Nanobody variants against a CTP pyrophosphohydrolase

The target was CTP pyrophosphohydrolase from Rhodobacterales: MAYRARPGAYAVLMRDGRILLTRQVTPDADELQLPGGGIERGEQLRPALIREVREETGYTCSVGRRLGAFRQFTWMPDYGFHAEKLCHVYLGRPGLCLGPATEAGHRAVWLRPEAAVSRIASPGSRRLLAAFLAGGR

The starting binder was this nanobody, numbered sequentially along its chain: ELQLVESGGGLVQAGGSLTVSCAASGDTSSIRVMGWSRQAPGKERELVAEIFSDGELNYADTVKGRFTISRDNAKNTLYLQMNSLKPEDTAMYYCAAVSKVNGITNYHWGQGTQVTVSG

The two are predicted to dock like this:
């Protein structure tokens, strides 16, 4: 039986030919991801995305159009099951940096688009980013 | 080398208005974003407003419709006009910028100017 997690929002944030990512380091992994995450109770997708970008990178942002969505299945070790999450990906514009990431294990990383496409851990995020970059040529 | 100096803070009654200014000096041609953040006692620093290099604006929801950010490029001065002030707007207001020099992104902060809203 597949359980559903709250939906998530993620951002493609470009400036000066580079994309803002978050590097997440845990005891088990060291991964690059689009900034974003699941909504909290009572939260809308766009405000949640702005909060997550601030927490995971330290940057402000403005959120533009949605690039697409994908489903992600993730193991929930505290609960012992997999959950399905609908992940929305938005185009956005990074602004000021208010300080370092405040979410434990995260820090901002800026990569060229080609490196970002090859290194982002999430297959859905990679696919949507690649489609966006191909269409923007 | 880029320096930001805020001024214009002070004490104002609730419902009142105040304009704070930020003078930028040094390598101002490298600036990609300028704006204002604020920090109230015991709270995290939060965005107030920002201007991108192409003139696009972004405001925090808490100030939208009450605050106006603007820039005078001839004077290298950033302004924040604050109307309909509330006690919740009491904070240290920081001018901030993001610049890029020789491929390196730099963050700049002023010393801050205190805004206190009584009432």

Nothing was measured in a lab; every structure and every effect was computed.

The first variant combined p.Asp54Ile, p.Ala96Met and p.Thr105Tyr in the binder, and its predicted hold was far looser than that of the starting design, our baseline. The binder's Asp54 had formed a salt bridge with target Arg93, its Ala96 had rested against target Leu96, and its Thr105 had lacked a steady partner. The variant could not be placed reliably. Lost charge or added bulk may have been responsible.

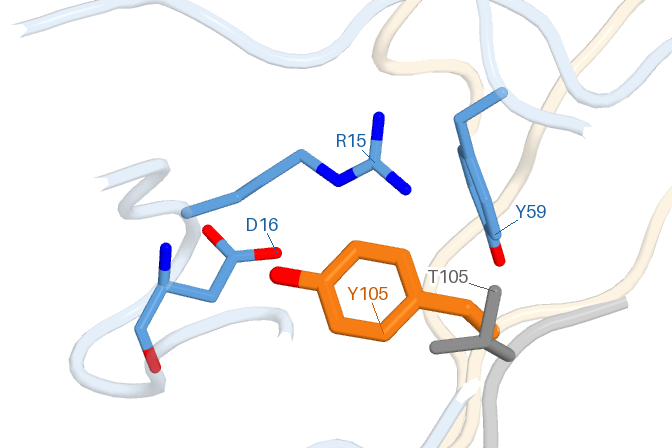
Binder p.Thr105Tyr is overlaid on the baseline pose, with the old side chain gray, the new one orange, and target Arg15, Asp16 and Tyr59 blue. Only one of the repeated predictions is pictured each time, with dashes for its possible hydrogen bonds; some don't hold up in repeat predictions, and the text doesn't count them.

Next, p.Gly35Ala, p.Glu56Arg and p.Tyr107His in the binder greatly weakened predicted binding. The binder's Gly35 had grazed target Leu96, its Glu56 had paired with target Arg93, and its Tyr107 had lain against target Tyr59 and Cys97, hydrogen-bonding to the former. No dependable arrangement emerged. Facing one arginine with another was plausibly repulsive, though that replacement was not tested alone.

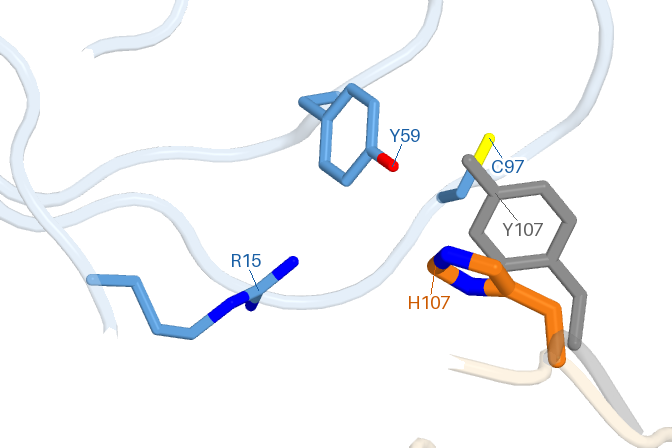
Binder p.Tyr107His is laid onto the baseline pose beside target Arg15, Tyr59 and Cys97.

As modelled, p.Arg32Tyr, p.Phe52Asn and p.Glu56His appeared to leave the binder much worse at binding. Its Arg32 and Glu56 had made salt bridges with target Asp16 and Arg93, respectively, while its Phe52 had covered target Arg93, Pro94 and Gly95. The new contacts were uncertain, but giving up two charge pairs and that ring together probably cost too much.

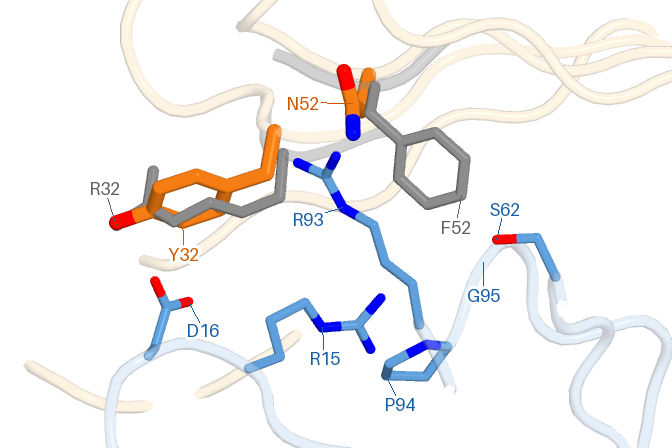
Binder p.Phe52Asn and p.Arg32Tyr are overlaid on the baseline pose near target Asp16, Arg93, Pro94 and Gly95.

With p.Val33Trp and p.Phe52Val, the binder's computed grip became far looser. Its Val33 had sat against target Gly95 and Leu96, adjoining the patch under its Phe52, and the variant found no convincing position. Tryptophan may have crowded one spot while valine underfilled the other.

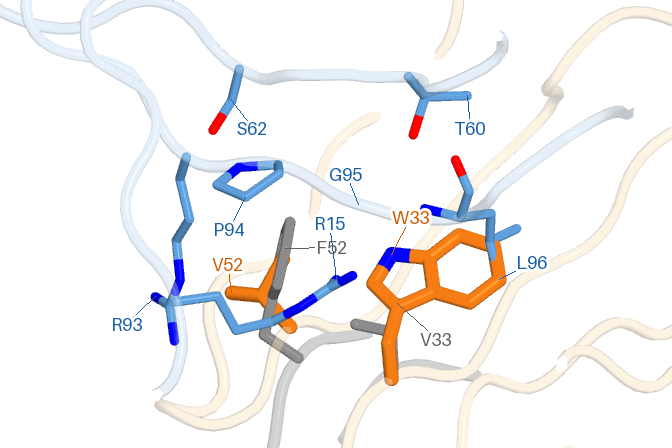
Binder p.Val33Trp and p.Phe52Val are superimposed on the baseline pose along target Arg93 through Leu96.

The binder replacements p.Arg32Lys, p.Glu56Arg and p.Asn58Arg sharply weakened expected binding. Two removed the original salt-bridge partners of target Asp16 and Arg93. The third removed an asparagine that had hydrogen-bonded to the backbone of target Cys61 and touched target Ser62. No new contacts could be trusted; extra positive charge near target Arg93 was one possible cause.

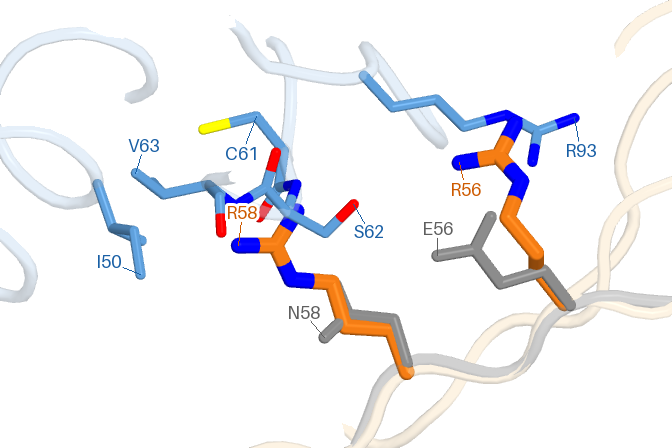
Binder p.Asn58Arg and p.Glu56Arg are overlaid on the baseline pose with target Cys61, Ser62 and Arg93.

In the prediction, p.Met34Asp, p.Phe52Leu and p.Asp54Tyr made the nanobody a much poorer binder. Its Met34 had only brushed target Leu96, whereas its Phe52 and Asp54 had both engaged target Arg93. The variant's placement was unreliable. Binder position 34 usually points into a nanobody's core, so a charge there may also have disturbed the fold.

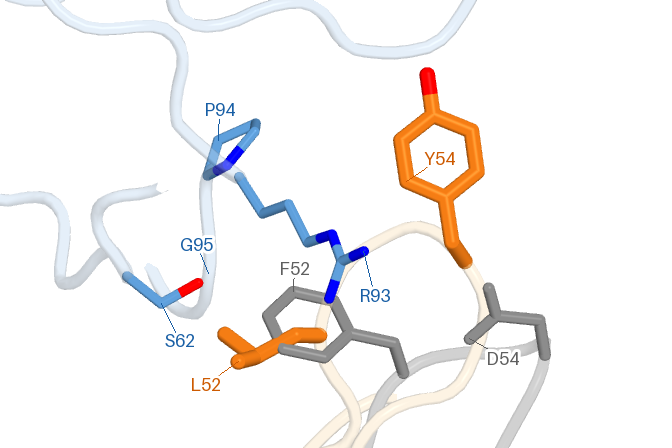
Binder p.Phe52Leu and p.Asp54Tyr appear with target Ser62, Arg93, Pro94 and Gly95.

Then came p.Phe52Glu alone, and the binder's predicted hold was far looser. You might have expected glutamate to pair with target Arg93, but no well-defined complex resulted. Phenylalanine had spread across target Arg93, Pro94 and Gly95, which suggested that this stretch of strand suited a broad, flat face better than another charge.

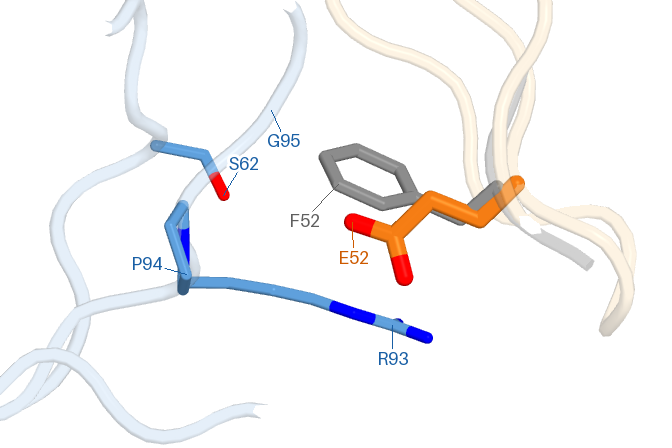
Binder p.Phe52Glu is laid onto the baseline pose against target Ser62, Arg93, Pro94 and Gly95.

On its own, p.Glu50Asp in the binder greatly weakened computed binding. The glutamate had hydrogen-bonded to target Thr60 and to the backbone of target Leu96, also leaning on that leucine. With aspartate, the binder had no reliable position. The charge was the same and the side chain one carbon shorter, so reach seemed to matter.

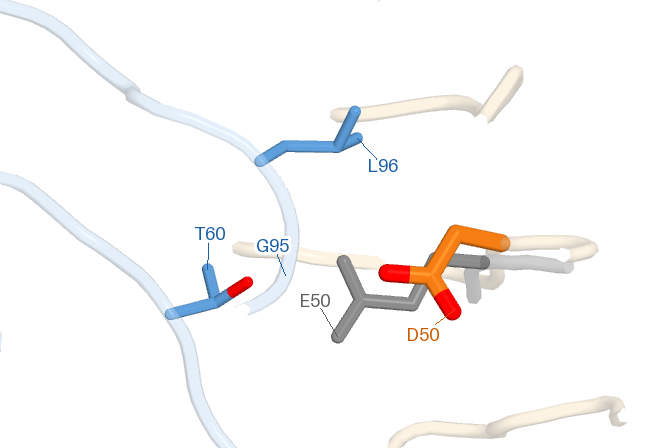
Binder p.Glu50Asp appears with target Thr60, Gly95 and Leu96.

As modelled, p.Phe52Tyr, p.Ile104Lys and p.Tyr107Lys left the binder far worse at binding. Its Phe52 had covered target Arg93 through Gly95, its Tyr107 had met target Tyr59 and Cys97, and its Ile104 had made no lasting contact. Without a trustworthy new arrangement, the added hydroxyl could not be judged apart from the two lysines.

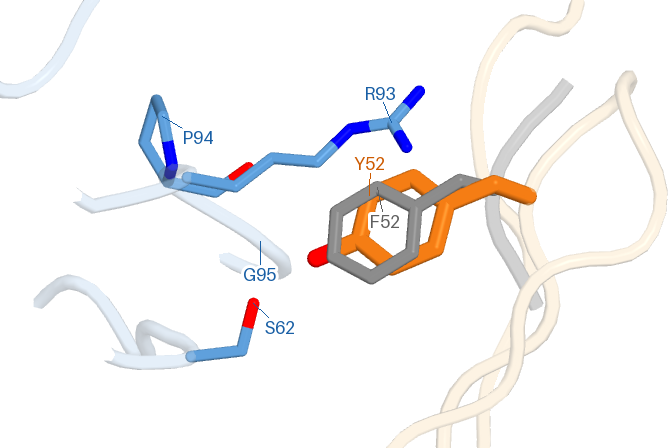
Binder p.Phe52Tyr is overlaid on the baseline pose beside target Ser62, Arg93, Pro94 and Gly95.

With p.Val33His, the binder's predicted hold became far tighter. Histidine lay against target Gly95 and Leu96, as valine had, but contacts shifted around it. The binder's Thr105 and Tyr107 gained hydrogen bonds to target Asp16 and Arg15, respectively, and its Phe52 traded target Pro94 for Ser62. Meanwhile, its Arg32 lost the salt bridge to target Asp16, and its Val98 left target Leu96. The benefit may therefore have been indirect. This variant became the baseline.

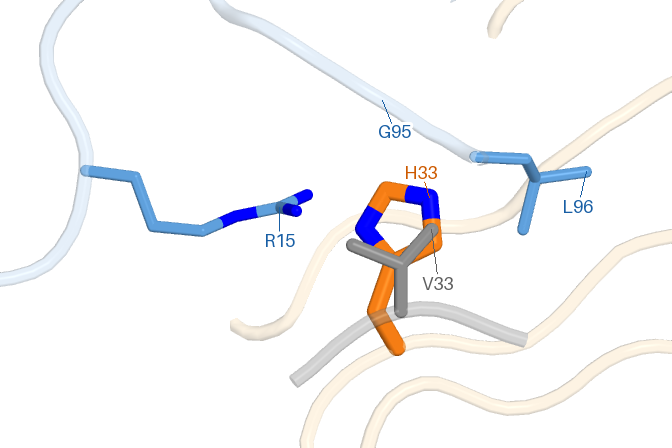
Binder p.Val33His appears with target Arg15, Gly95 and Leu96.

On that baseline, p.Ser30Gly, p.His33Val and p.Met34Ile in the binder strengthened predicted binding. Locally, little changed: binder position 30 still had no steady partner, the restored valine met target Gly95 and Leu96, and isoleucine only skimmed that leucine, like methionine before it. The binder's Arg32 regained its salt bridge and pressed against target Asp16, and its Asn58 picked up contact with target Ser62. Both recently gained hydrogen bonds disappeared, as did a salt bridge from binder Lys100 to target Asp16.

Notice that this design differed from the start only by binder Gly30 and Ile34. They may have helped to seat the first binding loop, CDR1, but the contacts did not explain the gain. It was carried forward as the baseline.

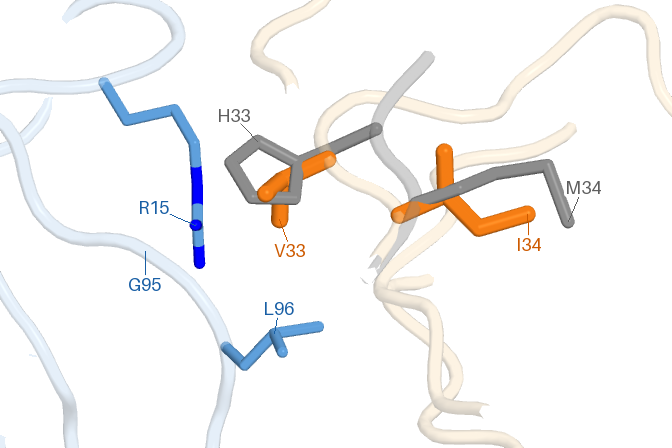
Binder p.His33Val and p.Met34Ile appear beside target Arg15, Gly95 and Leu96.

In the calculation, p.Gly35Tyr and p.Val98Trp appeared to leave the binder much worse at binding. Its Gly35 had lightly touched target Leu96, and its Val98 had nestled against the same residue. The variant could not be positioned with confidence, perhaps because there was no room for two large aromatic side chains around that leucine.

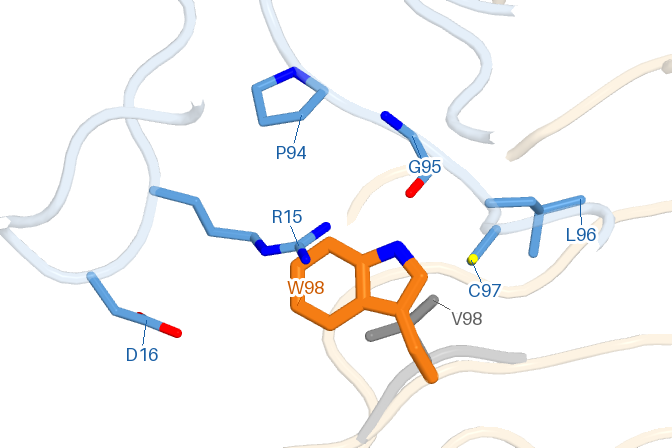
Binder p.Val98Trp is superimposed on the baseline pose near target Arg15, Asp16, Leu96 and Cys97.

After p.Lys100Leu and p.Tyr107Gln, the binder's computed grip was tighter. Leucine touched target Asp16 just as lysine had, and the baseline had no salt bridge there to lose. Glutamine gave up tyrosine's contacts with target Tyr59, but lay against target Leu96 and Cys97 and hydrogen-bonded to the latter's backbone. Elsewhere, binder Phe52 recovered target Pro94, binder Glu56 gained a hydrogen bond to target Ser62, and binder Glu50 lost its packing against target Leu96. An amide is well suited to pairing with backbone, though neither replacement could be credited alone. Both entered the baseline.

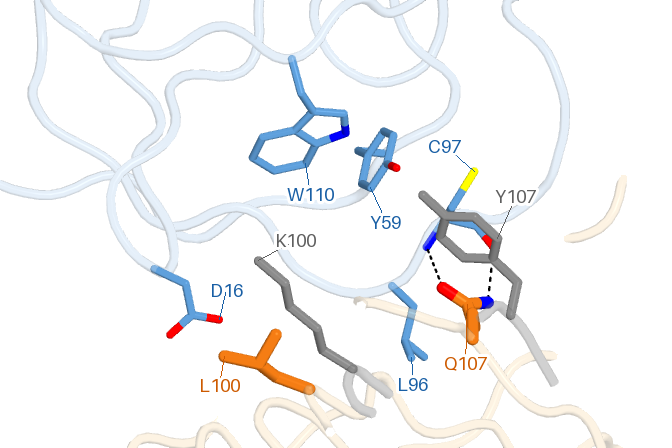
Binder p.Tyr107Gln and p.Lys100Leu appear with target Asp16, Tyr59, Leu96 and Cys97.

Together, p.Phe52Glu and p.Gln107Tyr in the binder greatly weakened modelled binding. This time glutamate did form a salt bridge with target Arg93, but the ring's packing across target Ser62 and Arg93 through Gly95 was gone. Tyrosine touched target Cys97 without the backbone hydrogen bond. Binder Glu56 and Asn58 also let go of target Ser62, and the asparagine lost its bond to target Cys61. Fresh contacts with target Arg15, Leu96 and Trp110 apparently did not compensate.

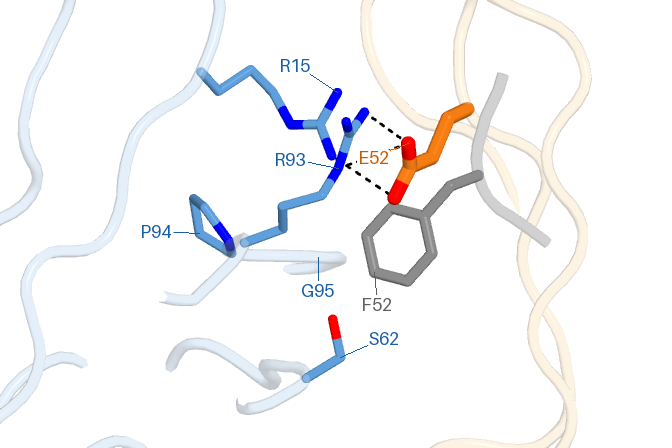
Binder p.Phe52Glu appears with target Arg15, Ser62, Arg93, Pro94 and Gly95.

As computed, p.Val33Ile, p.Asn58Asp and p.Ala97Ile left the binder far worse at binding. Its Ile33 kept valine's contacts with target Gly95 and Leu96, but its Asp58 merely brushed target Cys61, losing the backbone hydrogen bond and the contact with target Ser62. Binder position 97 lost its faint touch on target Leu96, and binder Val98 came away too. Aspartate lacks asparagine's hydrogen-bond donor, which offered one possible explanation.

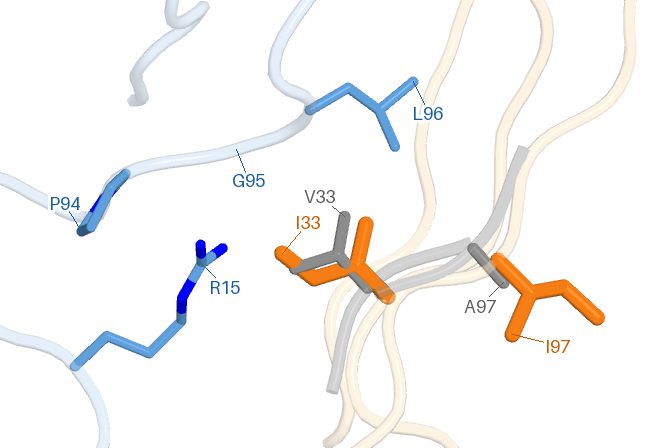
Binder p.Val33Ile and p.Ala97Ile appear near target Arg15, Pro94, Gly95 and Leu96.

With p.Glu50Tyr and p.Gln107Leu, the binder's expected hold was far looser. The glutamate had hydrogen-bonded to target Thr60 and Leu96, and the glutamine to target Cys97. No reliable complex emerged, and a bulky ring and a nonpolar leucine were unlikely to reproduce those bonds.

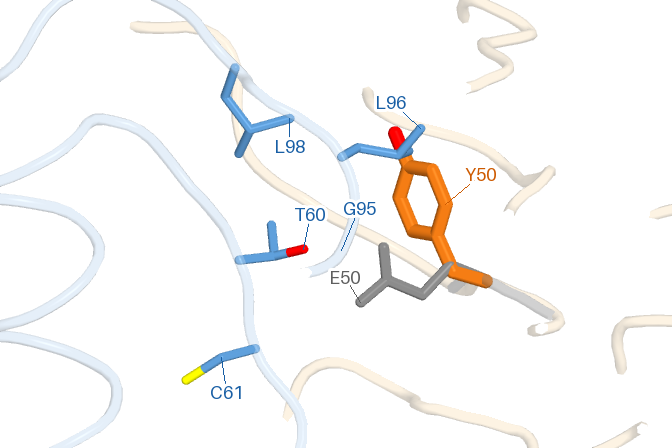
Binder p.Glu50Tyr is overlaid on the baseline pose with target Thr60, Cys61, Leu96 and Leu98.

The best design overall carried p.Ser30Gly, p.Met34Ile, p.Lys100Leu and p.Tyr107Gln. Its interface was confidently modelled, and it was predicted to bind far better than the start.

Its sequence was: ELQLVESGGGLVQAGGSLTVSCAASGDTSGIRVIGWSRQAPGKERELVAEIFSDGELNYADTVKGRFTISRDNAKNTLYLQMNSLKPEDTAMYYCAAVSLVNGITNQHWGQGTQVTVSG

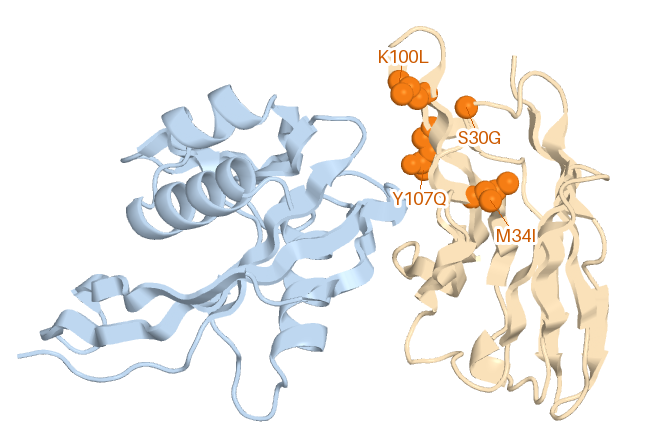
The final complex shows the target in pale blue and the binder in pale orange, with side chains that differ from the start as orange spheres.

So what did this target want? The predictions favored a binder whose second loop, CDR2, covered the target strands at Thr60 through Ser62 and Arg93 through Leu96. On the binder, that meant the flat ring of Phe52, the long acid of Glu50, the amide of Asn58, and the acids Asp54 and Glu56 facing target Arg93. Single replacements supported the first two, while the others rested on contacts and combined changes.

Around target Leu96, the predictions favored the binder's compact Val33, Gly35, Ala96 and Val98, although histidine also served at position 33. Binder Arg32 and Leu100 met target Asp16, binder Gln107 bonded to the backbone of target Cys97, and the nanobody framework's Leu47 and Trp109 covered target Thr60 and Leu98. The binder's Gly30 and Ile34 were favored as a pair, as were its Leu100 and Gln107. The predictions argued most directly against shortening binder Glu50 or exchanging binder Phe52 for an acid, and more tentatively against positive charge near target Arg93 or bulky side chains crowding target Leu96.